# Mutational analysis of a nanobody designed against a bacterial four helix bundle protein

The target was a bacterial four helix bundle protein, possibly a single domain of it, with the sequence: MTSQIRRACVSIPANIAEGCGRDGNAELSRFLQIALGSATELEYHVLLARDLDMLTAKDHDWLNSQIDEITKMLISLIQKIRQS

The starting nanobody, numbered sequentially along its chain, was: EVQLQASGGGLVQAGGSLRLSCAASGRTIHTFITAWFRQAPGKEREFVTAIDLIDGRTSYTDSVKGRFTISRDNAKNTVYLEMNSLKPEDTAVYYCATTRNIDFSDYYRPEEMNYWGQGTQVTVSS

Structure prediction before any mutation:
Amino acid sequence: MTSQIRRACVSIPANIAEGCGRDGNAELSRFLQIALGSATELEYHVLLARDLDMLTAKDHDWLNSQIDEITKMLISLIQKIRQS
Amino acid sequence: EVQLQASGGGLVQAGGSLRLSCAASGRTIHTFITAWFRQAPGKEREFVTAIDLIDGRTSYTDSVKGRFTISRDNAKNTVYLEMNSLKPEDTAVYYCATTRNIDFSDYYRPEEMNYWGQGTQVTVSS
């Protein structure tokens, strides 16, 4: 279980970061942190659009659900790469 | 959206210890740094310590290093401040605050925080 999950988590970035080692993880961590900031900014814009009546409550809730799922994934990946 | 509840203050003798708690509720998924500030009477609110909720990195102002420890319990959405070897100079109202900013820093100004808890009084008698 653990090794199979770890192989899957490493295989995608390995094609880009082959031979980089620590540099590949540092680059991935930086990319993931930028992506997390973008998801957080998007969440704010979705909230603003709802407050301005540009979205229905249903569309707002659906978008927030998608953003939250992406955010949880990004946080989990950052935590794994930085391994506390 | 995010509500912070600070607790655990009180009166203690110099050299004593206290543990503060900052419980978060609401939409906490998009807040990434929790910090403690304190404000003594007639003084400005000053930074004490911070923790990165993602990876657990911490920072401390110089006057509390070695005496205070910040920690987190992500399952409970709660941040703790263990205060040991307390001095009369530590007497203040302590505030917890959190921010949507993802960049961890050695210190924060109050203006960088998005949500604030109510203060909890810490009084250290000599």

All structures and effects described here were computed, and none was determined by experiment.

## L53W

Given L53W, the model expected diminished binding relative to the starting design, which served as the first baseline. The binder's L53, in CDR2, had only grazed target Q79, and with tryptophan there no reliable complex was predicted. The bulky indole may have been hard to accommodate at this edge of the interface.

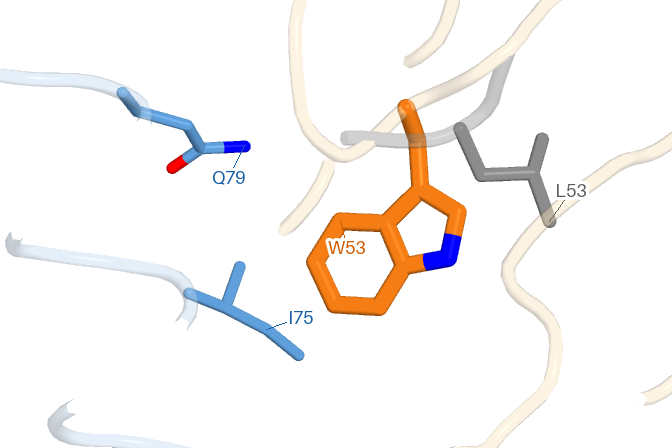
L53W near target I75 and Q79, with the old side chain in gray, the new one in orange and target residues in blue. Each close-up shows one of several predicted models, with close polar atoms joined by dashes; a bond that most other predictions lack is treated as absent in the text.

## R100H

R100H, when placed in the baseline, shifted predicted binding unfavorably. In CDR3, R100 had rested against target T40, hydrogen bonded to its backbone and formed a salt bridge with E43. The variant could not be placed with confidence, plausibly because histidine is shorter and mostly uncharged.

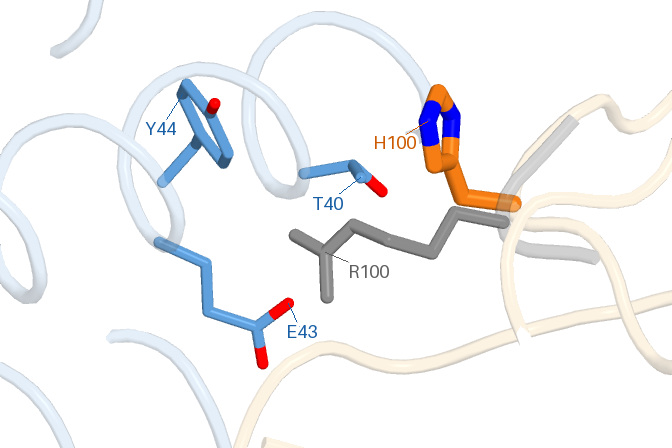
R100H beside target T40, E43 and Y44.

## R100Y

The R100Y variant was built from the same baseline and was predicted to be the weaker binder. It too lacked a dependable pose. Tyrosine offers size and a hydrogen bond donor but no positive charge for target E43, so both substitutions suggested a need for arginine's charge and flexible reach.

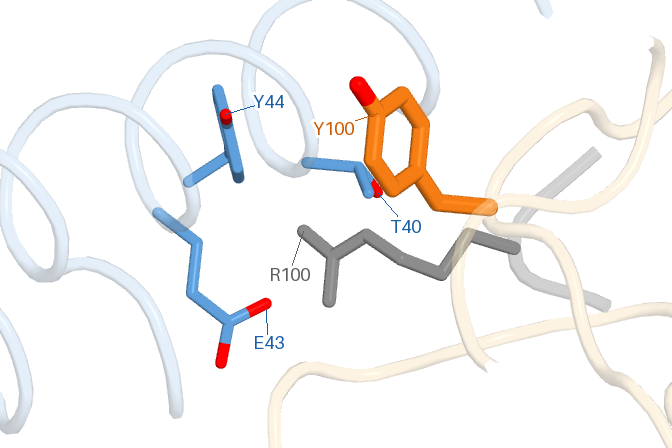
R100Y beside target T40, E43 and Y44.

## I29L

With I29L, the model expected improved binding, and this variant became the baseline. Leucine in CDR1 lay against target D68, T71 and K72, just as isoleucine had, while the binder's H30 lost its hydrogen bond to D68. The contacts did not explain the gain, although moving the branch away from the backbone may have improved the fit against the helix.

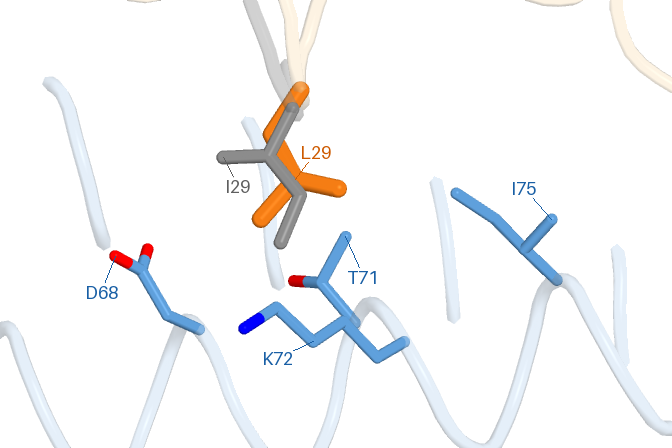
I29L beside target D68, T71, K72 and I75.

## R27K/I102P/P110V

R27K/I102P/P110V, when introduced into the baseline, shifted predicted binding sharply for the worse. In CDR1, R27 had formed salt bridges with target E43 and D68. In CDR3, I102 had lain against target Q33 and L36, with a backbone hydrogen bond to Q33. Neither replacement held a stable contact, and position 110 had none before or after. The hydrogen bonds from R100 to the T40 backbone and from D103 to Q33 also disappeared, a broad loosening that could not be assigned to one mutation.

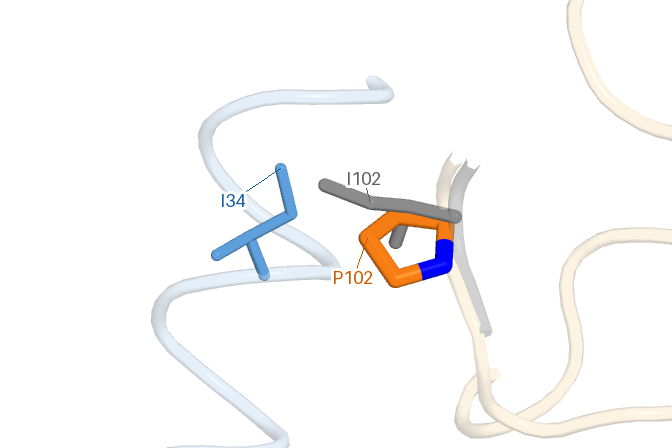
I102P near target I34, with the old binder superimposed on the new pose.

## R27K/I33T/I102P

The R27K/I33T/I102P variant was predicted to be the stronger binder and replaced the baseline. K27 kept the salt bridges to target E43 and D68 and added a hydrogen bond to N64. P102 preserved the contacts of isoleucine and also reached target G37, where the absence of a side chain may leave room for a compact ring. Elsewhere, the binder's H30 regained its bond to D68, and F32 met target I75.

This variant differed from the previous one only in carrying I33T and retaining P110. Neither of these binder positions made steady contact with the target, so their influence was presumably indirect, perhaps through loop conformation.

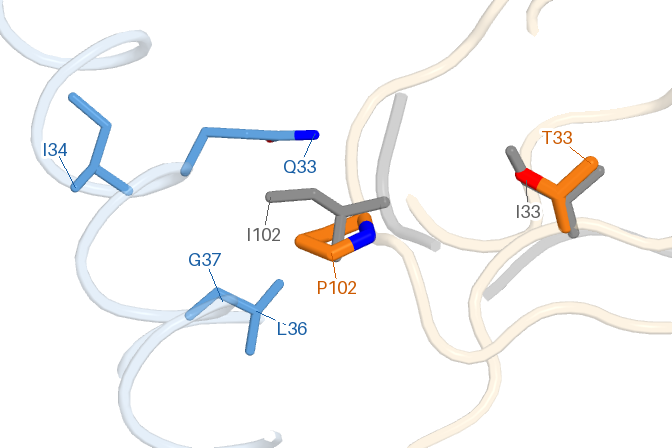
I102P and I33T, with target Q33, I34, L36 and G37.

## T34M/D103R/P110V

Given T34M/D103R/P110V, the expected binding improved, and all three mutations were carried forward. Binder positions 34 (CDR1) and 110 (CDR3) made no lasting target contact before or after. R103, like D103 in the baseline, only brushed target Q33, and P102 lost its backbone hydrogen bond to that residue. These contacts left the gain unexplained, and no single mutation could be credited. P110V was, however, evidently tolerated in this background.

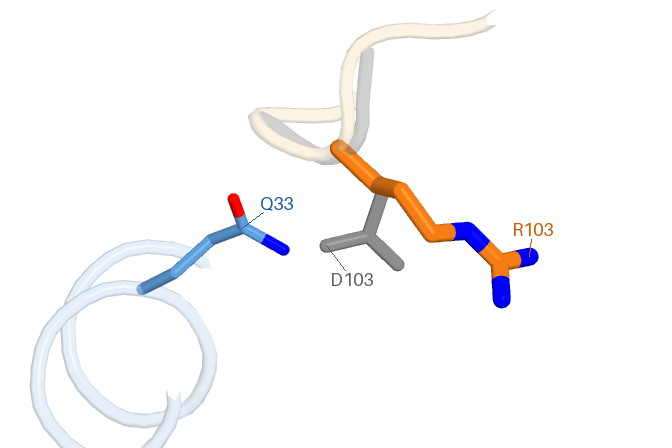
D103R beside target Q33.

## D52A/R100H/P102I

Placed in the new baseline, D52A/R100H/P102I shifted predicted binding very unfavorably, leaving no trustworthy pose. In the baseline, D52 of CDR2 formed a salt bridge with target R82, R100 paired with E43, and P102 covered Q33, L36 and G37. Removing charged partners from separate parts of the site was probably costly, and R100H had already been unfavorable alone.

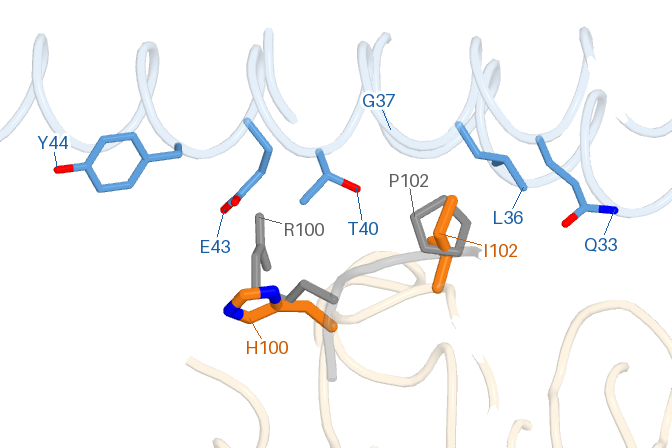
P102I and R100H, with target Q33, L36, G37, T40, E43 and Y44.

## L53I/I54D/R103Y

The L53I/I54D/R103Y variant was modelled as much the weaker binder, and its position on the target was uncertain. L53 and R103 had been peripheral, whereas I54 in CDR2 had leaned on target I78 and hydrogen bonded through its backbone to Q79. A carboxylate facing a hydrophobic residue was a likely cause, though it was not tested alone.

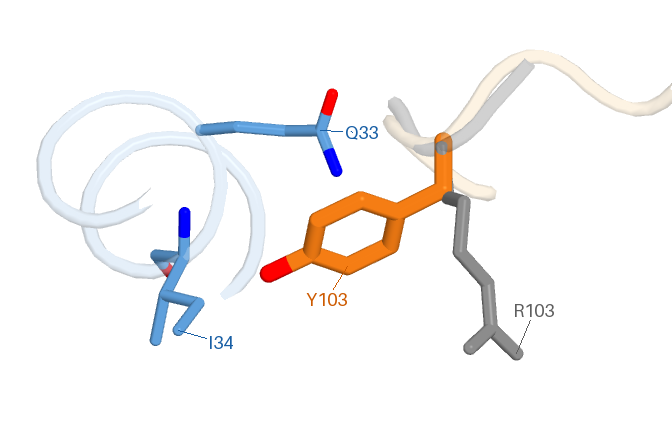
R103Y near target Q33 and I34, with the variant superimposed on the earlier design's pose.

## D52E/I54L/R57I

For D52E/I54L/R57I, the model expected greatly diminished binding and found no convincing complex. Replacing the binder's R57 removed a positive charge near target R82, which in principle relieves repulsion. Any such benefit may have been outweighed by lengthening the acid that paired with R82 and reshaping the side chain that met I78.

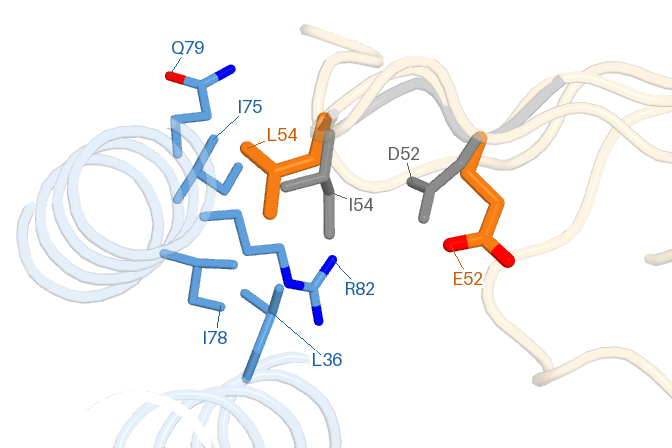
I54L and D52E near target I75, I78, Q79 and R82, with the variant superimposed on the earlier design's pose.

## L29Y/I54R/D55F

L29Y/I54R/D55F, when added to the baseline, moved predicted binding strongly in the unfavorable direction, and no pose was well supported. L29 had fitted against target D68, T71 and K72, and I54 against I78, while D55 had both lain along R82 and formed a salt bridge with it. The mutations enlarged the first, charged the second and neutralized the third, and any of these changes could have contributed.

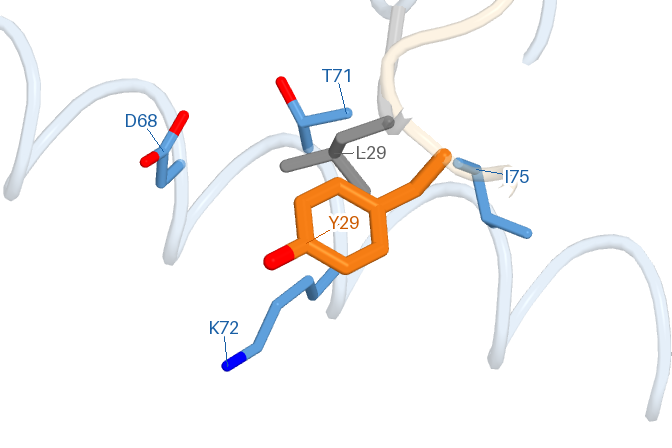
L29Y beside target D68, T71, K72 and I75.

## P102S

The P102S variant was predicted to bind far more weakly than the baseline. Serine kept contact with target L36 and formed hydrogen bonds with Q33, one from its own backbone and one to the target's, but gave up proline's packing against Q33 and G37. Close nonpolar contact, and perhaps the rigidity that proline lends a loop, appeared to matter more here than added hydrogen bonding.

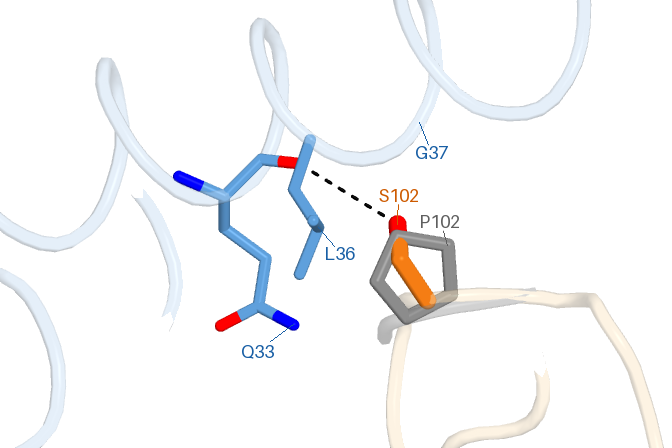
P102S beside target Q33, L36 and G37.

## F32N/R57Q/R103E

Given F32N/R57Q/R103E, the expected binding was much diminished, with no reliable placement of the binder. F32 in CDR1 had spanned target L36, T40 and I75, a largely nonpolar patch that a small amide would cover poorly. This offered a likelier explanation than removing the charge near target R82 or reversing the one beside Q33, although the effects were not separated.

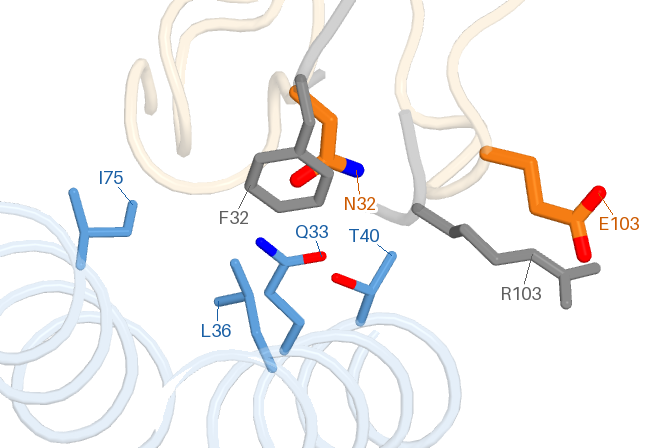
F32N and R103E, with target Q33, L36, T40 and I75.

## F32Q/D55E/R103F

In the baseline, F32Q/D55E/R103F produced a large unfavorable shift in predicted binding, and the pose was again unresolved. Glutamine put another polar group in place of the ring against target L36, T40 and I75. Glutamate kept the charge that had paired with R82 but extended its reach, and phenylalanine replaced a residue only marginally in contact with Q33. Loss of the F32 ring was once more a plausible contributor.

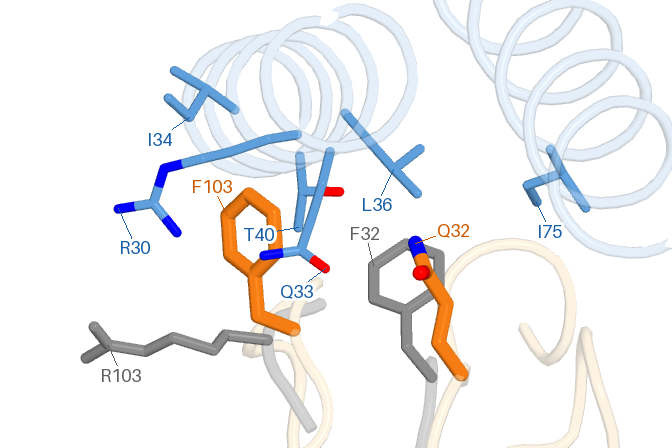
R103F and F32Q near target Q33, L36, T40 and I75, with the variant superimposed on the earlier design's pose.

## D52E

The D52E variant was built from the baseline and was computed to be by far the weaker binder. Although glutamate retained the charge of the salt bridge to target R82, no credible complex emerged. The extra methylene may have misplaced the carboxylate or disturbed CDR2. This mutation alone could have accounted for the result of D52E/I54L/R57I.

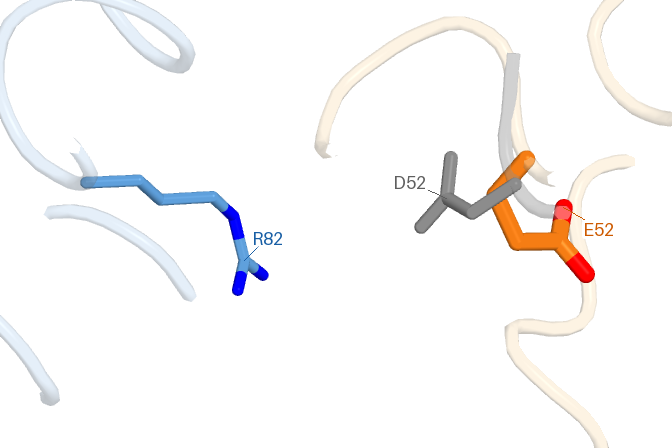
D52E beside target R82.

## L29I/P102I/R103D

With L29I/P102I/R103D, which restored three starting residues, the model expected greatly reduced binding. I29 touched the same target residues as leucine. I102 and D103 recovered hydrogen bonds to target Q33, but position 102 no longer reached G37, and F32 parted from I75. As with P102S, hydrogen bonds to Q33 did not appear to compensate for reduced packing.

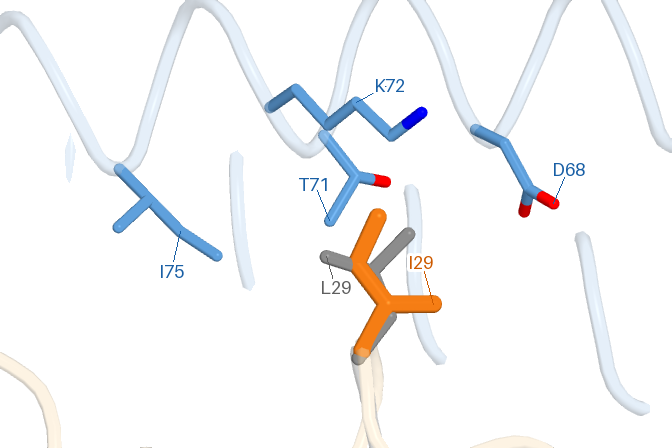
L29I beside target D68, T71, K72 and I75.

## L29H/D52L/L53M

L29H/D52L/L53M, when placed in the baseline, worsened predicted binding markedly and gave no dependable pose. Histidine put a polar ring where leucine had met target D68, T71 and K72, and methionine altered the slight contact with Q79. D52L removed a salt bridge partner of R82 and was a reasonable suspect, since even glutamate had been poorly tolerated there.

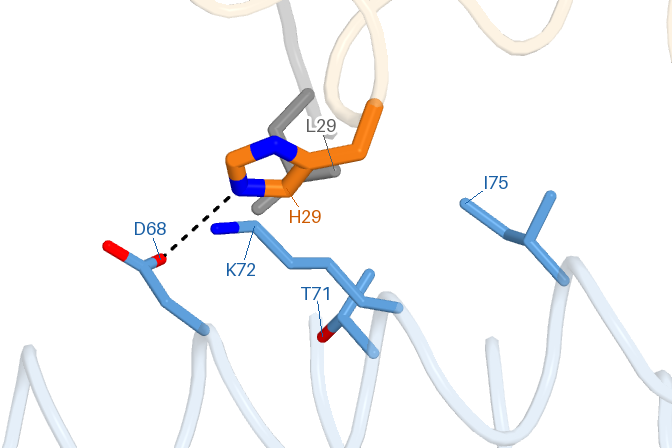
L29H beside target D68, T71, K72 and I75.

## F32Y/I54M/R103S

The F32Y/I54M/R103S variant was predicted to be a much weaker binder and could not be positioned reliably. Tyrosine added a hydroxyl to the ring that had faced target L36, T40 and I75, methionine replaced the branched side chain against I78, and serine shortened the residue near Q33. The nonpolar contacts may have required a precise shape, though no mutation was isolated.

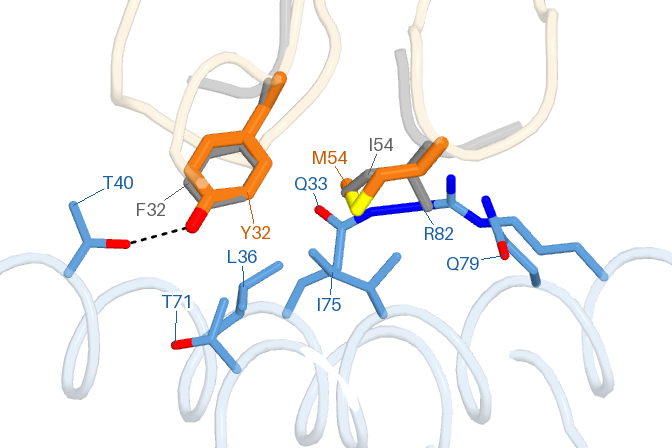
I54M and F32Y, with target L36, T40, I75, Q79 and R82.

## I54V

Given I54V, the model expected substantially diminished binding. Valine retained the contact with target I78 and the backbone hydrogen bond to Q79, and also touched I75. Elsewhere, however, F32 lost I75, D52 lost its salt bridge to R82, and P102 no longer pressed against Q33. Removing one carbon may have let the binder settle differently, loosening contacts across the site.

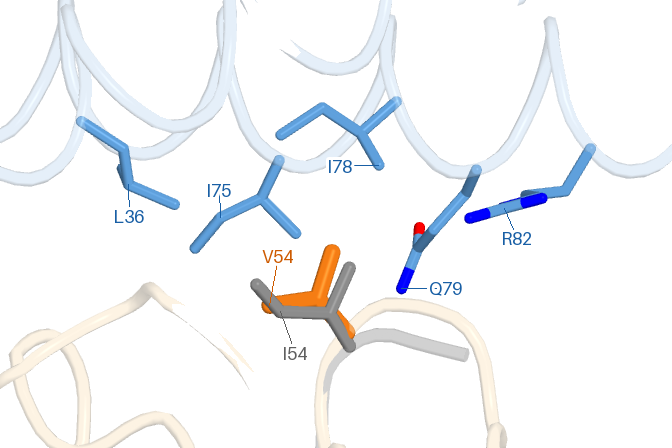
I54V beside target L36, I75, I78, Q79 and R82.

## The final design and the preferences of the target

The best design carried R27K/I29L/I33T/T34M/I102P/D103R/P110V. It had a confidently modelled interface and was predicted to bind far better than the starting nanobody.

Its sequence was: EVQLQASGGGLVQAGGSLRLSCAASGKTLHTFTMAWFRQAPGKEREFVTAIDLIDGRTSYTDSVKGRFTISRDNAKNTVYLEMNSLKPEDTAVYYCATTRNPRFSDYYRVEEMNYWGQGTQVTVSS

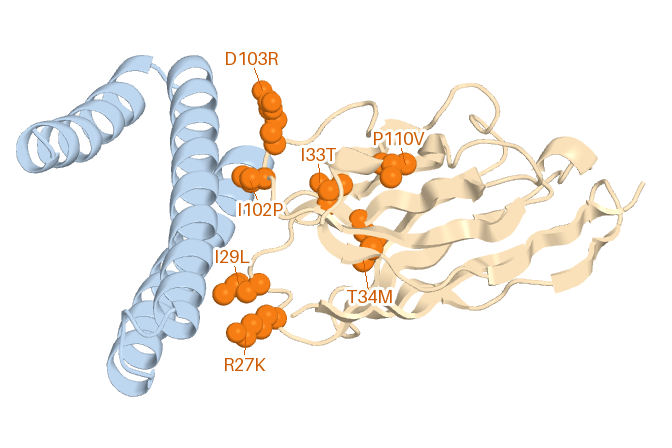
The final complex, with the target in pale blue, the binder in pale orange and side chains that differ from the start as orange spheres.

The predictions favored closely fitted nonpolar side chains on the target's helices: leucine at binder position 29 against D68, T71 and K72, isoleucine at 54 against I78, and proline at 102 over Q33, L36 and G37. Phenylalanine at 32 covered L36, T40 and I75, although it was only ever changed alongside other residues. Complementary charges flanked this packing, with arginine at 100 for target E43 and aspartates at 52 and 55 for R82. The binder's H30, never varied, lay against T40, E43 and T71 and hydrogen bonded to D68.

The predictions argued against aromatic residues at 100, tryptophan at 53, and trading packing at 102 for hydrogen bonds to Q33. They also disfavored changes as small as D52E and I54V, suggesting that this target demanded the appropriate side chain length and shape as well as the appropriate chemistry.